The starting design was a 92-residue minibinder, modelled with a helix and the face of a β-sheet set against a DinB family protein from Acidobacteriaceae (possibly a single domain of it).

Target sequence: MKSLAIAGDRAQLLARIAELCPADRACWGRMNAWQMVRHLTEAIRVPLGEKEVSEATGLFQRTLLKWGALWAPSPWPKGVPTMPELDQCRLGAETGDFELTRSDLLALISRLCEAGIEGRRHPYFGAMTRHEWLRWGYLHTDHHLRQFGR

Starting binder sequence: MRRLTAREAIDAVRNRERELFFIDLYFNTEDYPDEHIRFIFELVRDARGRRIAYIYDARGRRLARLDLSDELEYQLFITFLQRLENIQERAQ

This is the structural model for those sequences.
Amino acid sequence: MKSLAIAGDRAQLLARIAELCPADRACWGRMNAWQMVRHLTEAIRVPLGEKEVSEATGLFQRTLLKWGALWAPSPWPKGVPTMPELDQCRLGAETGDFELTRSDLLALISRLCEAGIEGRRHPYFGAMTRHEWLRWGYLHTDHHLRQFGR
Amino acid sequence: MRRLTAREAIDAVRNRERELFFIDLYFNTEDYPDEHIRFIFELVRDARGRRIAYIYDARGRRLARLDLSDELEYQLFITFLQRLENIQERAQ
Repeated sequence: MKSLAIAGDRAQLLARIAELCPADRACWGRMNAWQMVRHLTEAIRVPLGEKEVSEATGLFQRTLLKWGALWAPSPWPKGVPTMPELDQCRLGAETGDFELTRSDLLALISRLCEAGIEGRRHPYFGAMTRHEWLRWGYLHTDHHLRQFGR
Repeated sequence: MRRLTAREAIDAVRNRERELFFIDLYFNTEDYPDEHIRFIFELVRDARGRRIAYIYDARGRRLARLDLSDELEYQLFITFLQRLENIQERAQ
């Protein structure tokens, strides 16, 4: 199983991020490349305690949905709902500094791997262990890279 | 009780059908060698007319309850079933 905790898996993911271009286009959904990279940075700030999001947790989310997301042996489906605070569609057309945002993402992935994140709460899955967060971090990043052909 | 594929279950949920069915998942991977999981689903309406999904394990223990009249819970349930569909497609 792939994870940000595994140096080889992390290195491959970072290489894929480095290949992103501002002109890359989504294979599905409405985000542009800058919005996708910003979405990844904001999602990582949640377990770091730097971004607050509404919780929509419950027994289903903490059990079956969590199992399906983290451990089931298949890729994430397209179009998974996100919390409103992480929904980049509100940004509209964006002309932010792509290179700076991508550089921020790389730094945030490194910080996630070193931070005290045990027990931090996911908006759907509730409290997660460090192992679960680093597994989630890999899968979430991989999903959106695939969304952009990377 | 009927056996459905995850794809058929998604259709049943979208068509607002009342059903009792199960989905079988078979795994044969390094992490899940020769594993079988059965989820039992009960789609009903409660006394207020809200659409409710109950999920049980193979022994009949209740694992979850979702209010499918709530848009977010409906979408998360569809997401879960789509995950099961992806598992079934890869197992073949």

The site combined a largely hydrophobic helical stretch of the target, including Phe60, Leu64, Leu65 and Trp67, with a proline-rich loop running through Pro73, Pro75, Pro77 and Pro81. The binder's strands covered target Phe60, Leu64 and Trp67, while its second helix lay along both the helical stretch and the loop, donating hydrogen bonds to the target backbone. All structures and outcomes were computed, with effects on binding inferred from how the predicted interfaces scored rather than from measurement.

In round 1, L66F ranked far lower than the starting design. Binder Leu66, on strand 5, had rested against target Phe60, whereas the variant could not be placed reliably on the target. The rigid aromatic ring may have been too bulky for that space, and the change was dropped.

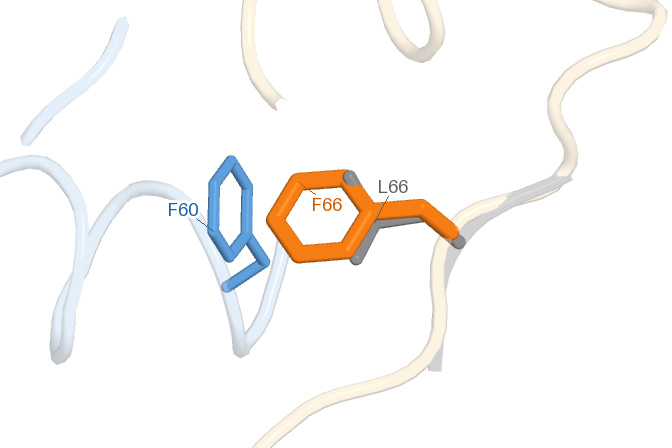
L66F beside target Phe60, with the variant laid onto the earlier pose, the old side chain in gray, the new one in orange and the target in blue. In every panel, a dashed line is a polar contact in that particular model; the text follows the consensus of the predictions, so the two can differ.

Round 2 introduced R90H, which scored about level with the parent sequence and was not kept. On helix 2 of the binder, Arg90 had hydrogen-bonded to the backbone of target Pro73; histidine instead leaned on target Pro75. That hydrogen bond appeared to be replaceable.

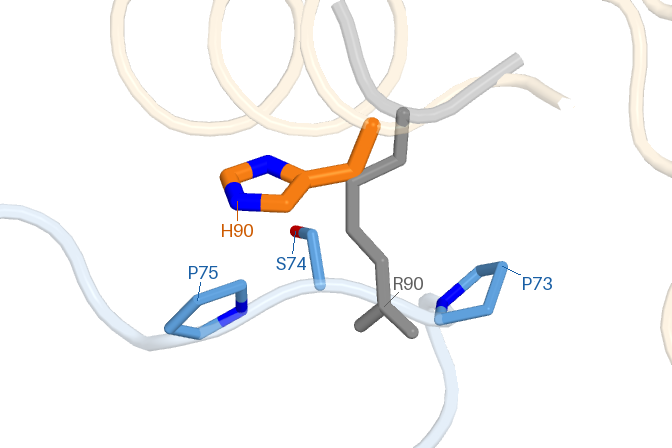
R90H with target Pro73, Ser74 and Pro75.

I87A, in round 3, also left the ranking essentially unchanged and was set aside. Binder Ile87, on helix 2, had contacted target Pro73, while alanine only grazed target Ser74. Binder Arg90 lost its hydrogen bond, but it and Asn86 settled against target Pro75, and binder Arg83 gained a backbone hydrogen bond to target Ser74, perhaps compensating for the smaller side chain.

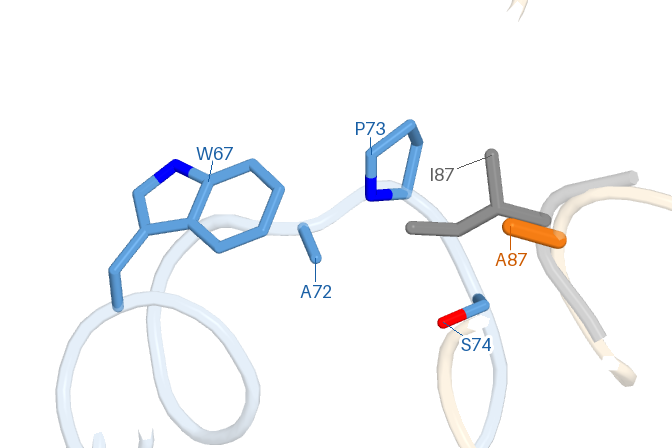
I87A with target Trp67, Ala72, Pro73 and Ser74.

With L76V in round 4, the modelled interface deteriorated sharply, and the change was rejected. Binder Leu76, on helix 2, had sat among target Gln61, Leu65, Pro81 and Tyr124. Valine reached target Phe60 but lost Pro81, and binder Phe80 came away from target Trp67. Valine branches at the β-carbon, which suits helices poorly and may have disturbed the local fit.

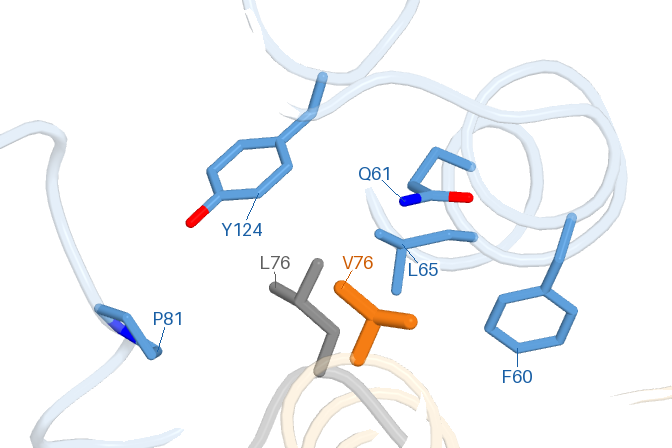
L76V with target Phe60, Gln61, Leu65, Pro81 and Tyr124.

Round 5 tested L66A, which came out ahead in the prediction and became the parent sequence. Alanine still touched target Phe60. Binder Ile55 lost its contact with that ring, but binder Phe77 gained one, while binder Ala64 met target Leu64 and binder Glu73 met target Gln61. Replacing leucine seemed to let the neighboring residues settle differently.

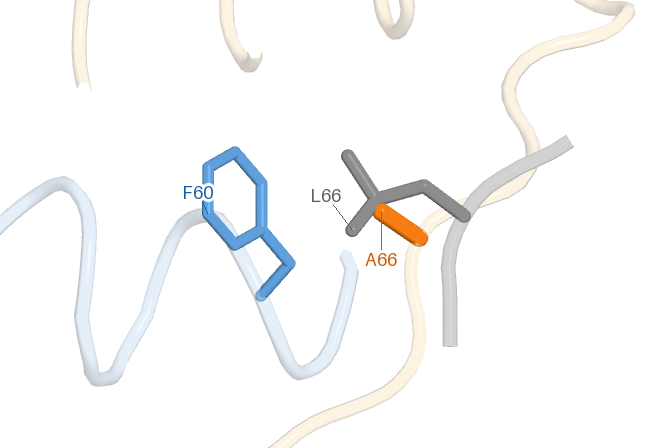
L66A beside target Phe60.

R83E, in round 6, ranked alongside the parent sequence and was not adopted. Binder Arg83, on helix 2, had hydrogen-bonded to the backbone of target Gly68 and lain against Gly68, Ala69, Trp76 and Pro77. Glutamate touched target Gly68, Ser74 and Pro77 without that bond. Tolerance of a charge reversal suggested that the positive charge contributed little.

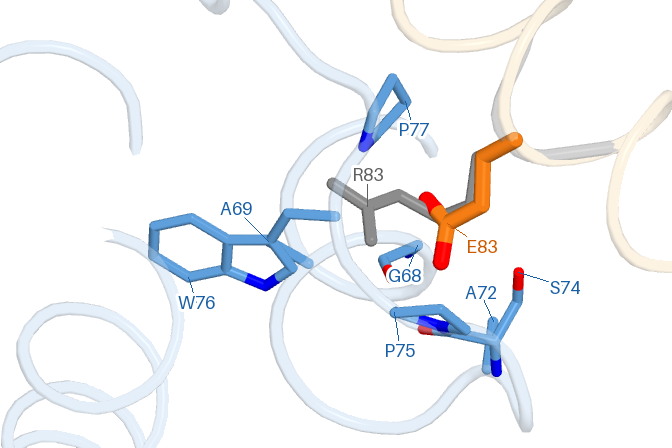
R83E with target Gly68, Ala69, Ser74, Trp76 and Pro77.

In round 7, L76V was applied to the sequence carrying Ala66 and scored far below it. Leucine had bridged target Leu65, Pro81 and Tyr124, but with valine the prediction settled on no dependable binding arrangement. Binder Leu76 was retained.

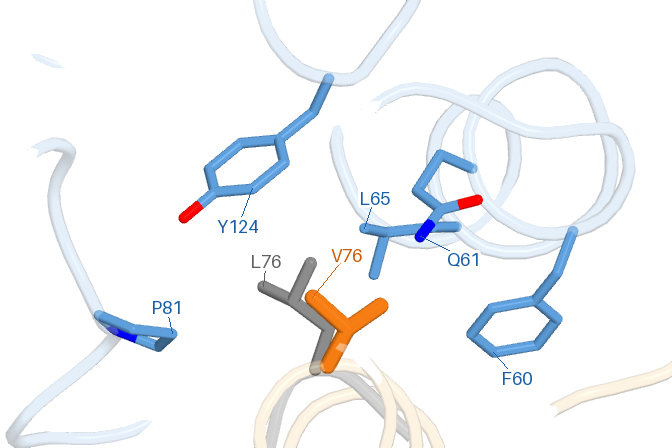
L76V with target Phe60, Gln61, Leu65, Pro81 and Tyr124.

The change in round 8 was F27M, and the modelled interface improved. On strand 2 of the binder, Phe27 had touched target Trp67 and Pro73; methionine kept only Pro73. The contacts did not explain the gain, although a flexible nonpolar chain may have fitted more easily than a ring. Met27 joined Ala66 in the parent sequence.

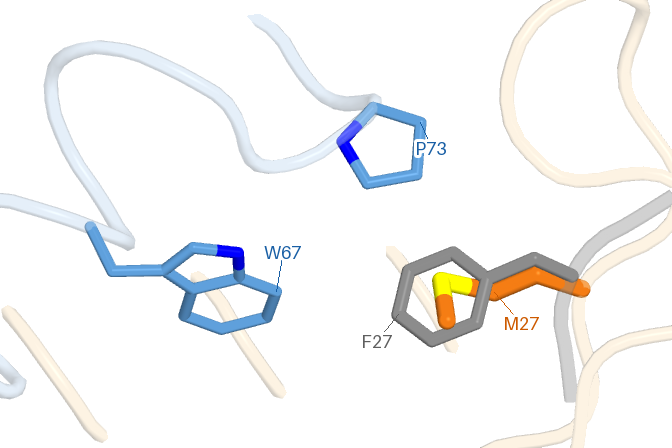
F27M with target Trp67 and Pro73.

Round 9 brought A66I, which finished roughly even with the parent sequence, so alanine stayed. Isoleucine also contacted target Phe60. The neighboring contacts gained in round 5 disappeared, but binder Ile55 returned to target Phe60, binder Leu72 reached target Tyr124 and binder Leu76 reached target Gln61. Small size alone therefore seemed not to explain alanine's earlier advantage over leucine.

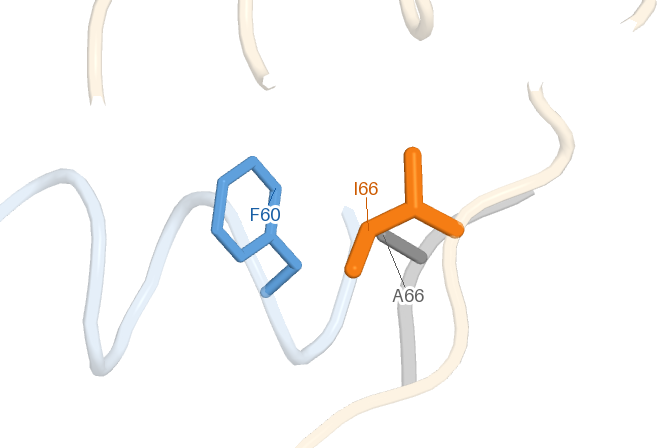
A66I beside target Phe60.

Y32N ranked worse in round 10 and was discarded. From a binder loop, Tyr32 had covered target Trp71 and Pro73 and hydrogen-bonded to the Trp71 backbone. Asparagine made no lasting contact, and binder Asp31 lost target Met1. Although able to form hydrogen bonds, asparagine probably lacked the reach and flat surface needed here.

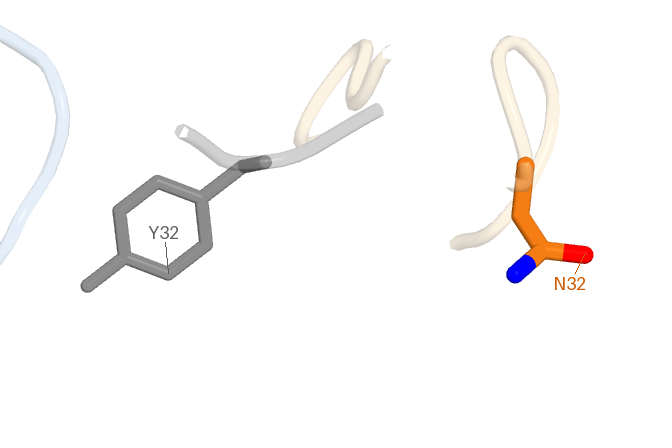
Y32N, with the old binder laid onto the new pose and no target residue near enough to be drawn.

In round 11, F77W came out far behind in the prediction and was dropped. Binder Phe77, on helix 2, had lain against target Phe60, and the tryptophan variant yielded no trustworthy placement. As with phenylalanine at binder position 66, a larger ring may have overcrowded the space around target Phe60.

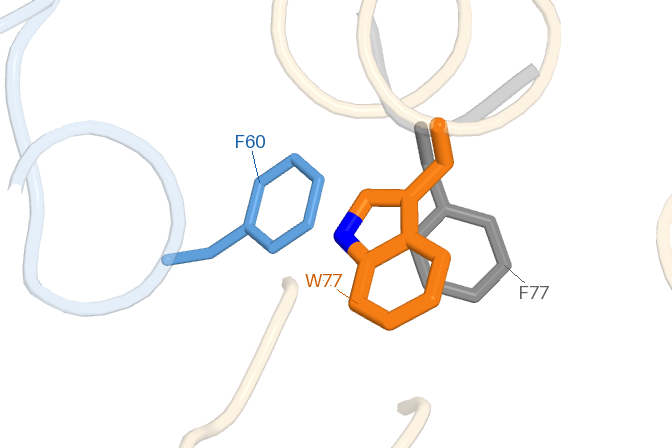
F77W beside target Phe60, with the variant laid onto the earlier pose.

L76K, in round 12, scored far below the parent sequence and was rejected. Lysine abandoned leucine's partners, target Leu65, Pro81 and Tyr124, and turned up beside target Met1 and Trp71, with a backbone hydrogen bond to Trp67. Binder Tyr32 and Ile37 lost target Trp71 and Trp67, respectively. The binder appeared to have shifted, plausibly because burying a charge at the original, largely nonpolar site was costly.

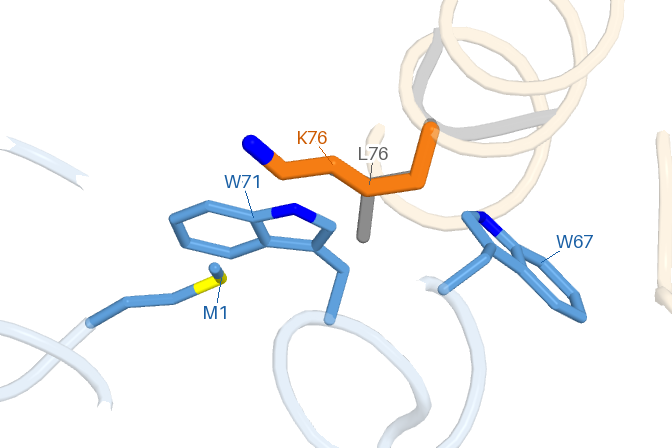
L76K with target Met1, Trp67 and Trp71, with the old binder laid onto the new pose.

Round 13 examined I37D, under which the modelled interface deteriorated severely. Binder Ile37, on strand 3, had rested on target Trp67. Aspartate held no consistent contact, and nearby binder Phe39 lost target Leu64. A short, charged side chain was probably a poor partner for the indole ring and a poor fit for the strand, and isoleucine was kept.

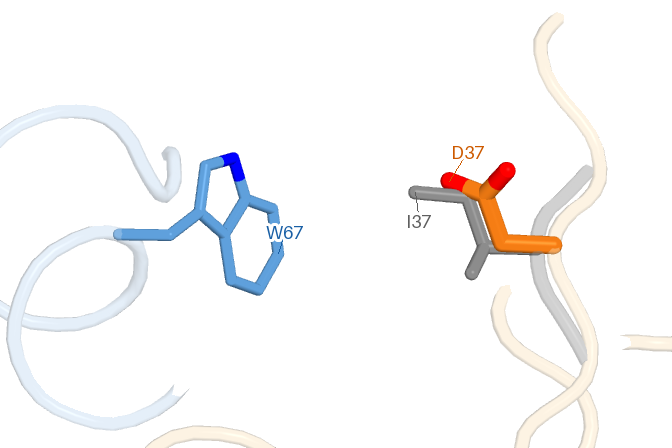
I37D beside target Trp67.

With M27N in round 14, the design ranked much lower, and methionine remained. Asparagine still touched target Pro73, but binder Asp31 lost target Met1 and binder Tyr32 lost target Trp71. Touching the proline was evidently insufficient; a nonpolar side chain here may also have helped position the adjoining binder loop.

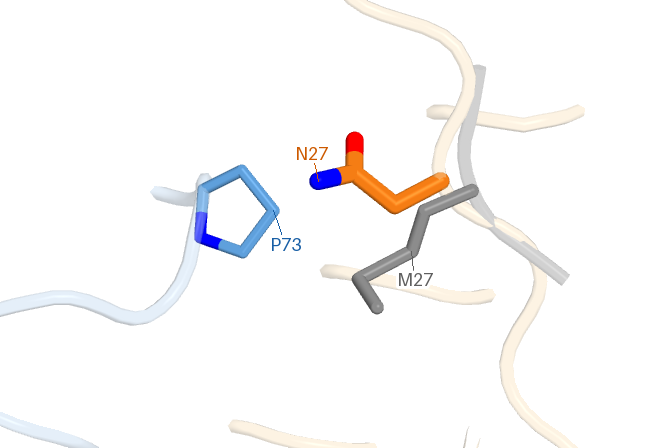
M27N beside target Pro73.

L76A came out behind in the prediction in round 15 and was not kept. Of leucine's partners, alanine retained target Leu65 but lost Pro81 and Tyr124. Binder Leu72 also withdrew from target Pro81 and Met83, and binder Thr79 from target Pro77. Alanine probably underfilled the site, yet its penalty was milder than valine's had been, perhaps because it suits a helix better.

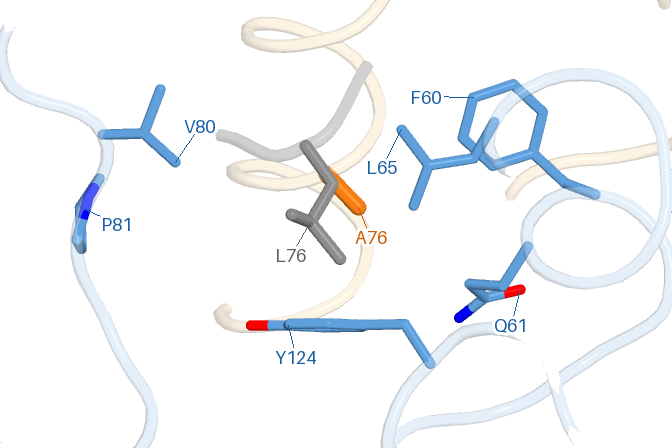
L76A with target Gln61, Leu65, Val80, Pro81 and Tyr124.

Round 16 applied L76V to the sequence carrying Met27 and Ala66, and it ranked far worse. Leucine's contacts with target Leu65, Pro81 and Tyr124 again gave way to an uncertain placement of the binder, so the change was discarded. Valine's poor showing thus held across different backgrounds.

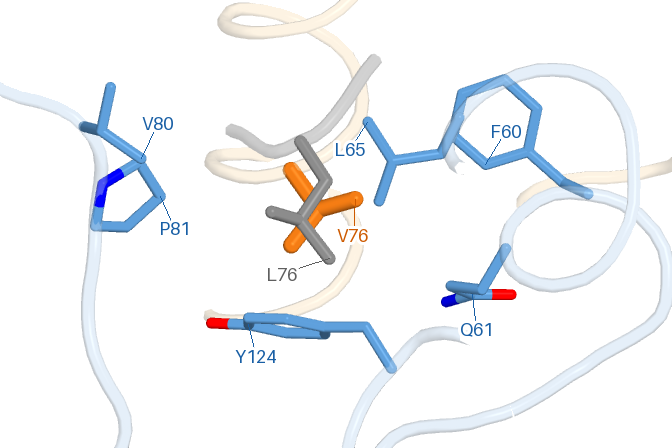
L76V with target Gln61, Leu65, Val80, Pro81 and Tyr124.

In round 17, R83F scored above the parent sequence and was carried forward. Binder Arg83 had hydrogen-bonded to the backbone of target Gly68 and Ser74 while touching Gly68, Ala69, Ala72 and Trp76. Phenylalanine lay against target Gly68, Ala69, Trp76 and Pro77, with a backbone hydrogen bond to Ser74. Binder Leu76 gained target Gln61 and binder Ile87 gained target Trp67, though some other contacts lapsed. The target's small glycine and alanine likely left a recess that suited a flat nonpolar ring better than either charged residue.

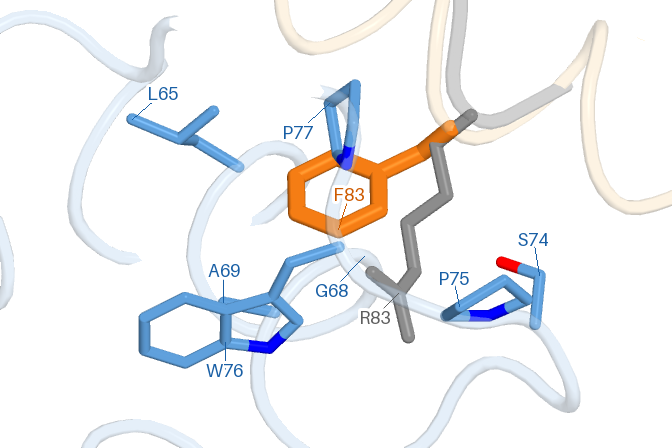
R83F with target Gly68, Ala69, Ser74, Trp76 and Pro77.

R90K, in round 18, made no appreciable difference to the ranking and was not adopted. Binder Arg90 had by then only brushed target Pro73 and Ser74, and lysine was similarly marginal beside Pro73 and Pro75, consistent with a position at the rim of the interface.

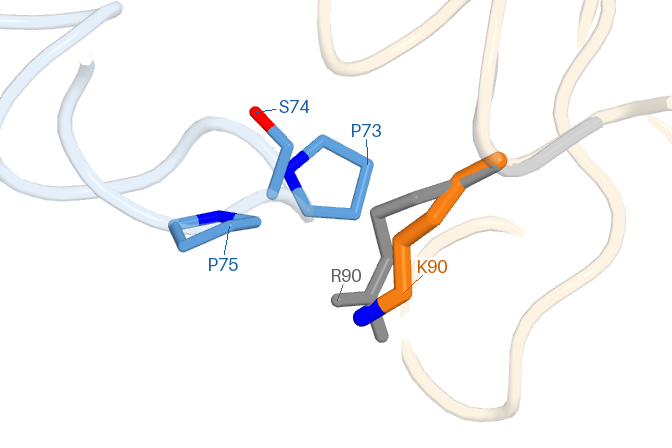
R90K with target Pro73, Ser74 and Pro75.

The best design overall carried F27M+L66A+R83F. It ranked far higher than the starting design, and its interface was predicted with confidence.

Final binder sequence: MRRLTAREAIDAVRNRERELFFIDLYMNTEDYPDEHIRFIFELVRDARGRRIAYIYDARGRRLARADLSDELEYQLFITFLQFLENIQERAQ

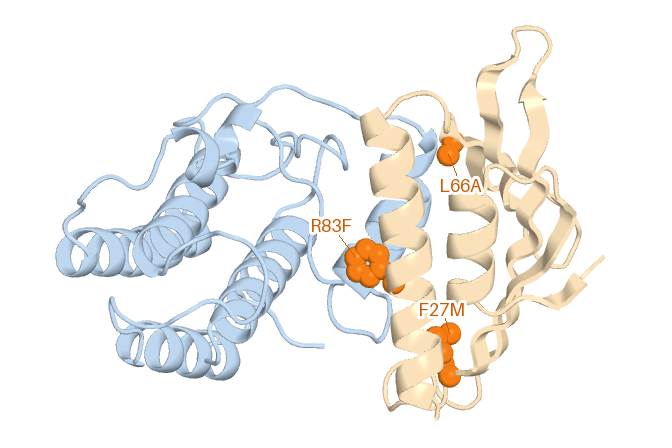
The whole final complex, with the target in pale blue, the binder in pale orange and the side chains that differ from the start as orange spheres.

Overall, the predictions favored a closely fitted, nonpolar surface against this target. At binder position 76 they preferred leucine, spanning target Leu65, Pro81 and Tyr124, to valine, alanine or lysine. They favored hydrophobic Ile37 against target Trp67, flexible Met27 against target Pro73, and Tyr32, with its ring and hydrogen bonding, beside target Trp71. At binder position 83, phenylalanine over target Gly68 and Ala69 outranked arginine. Around target Phe60, they favored alanine or isoleucine at binder position 66 and phenylalanine at 77. Binder Phe39 and Phe80 also covered target Leu64 and Trp67 but were never varied, while positions 87 and 90 tolerated the substitutions tried. The predictions argued against added aromatic bulk beside target Phe60, charge at binder positions 37 and 76, and short polar side chains at binder positions 27 and 32.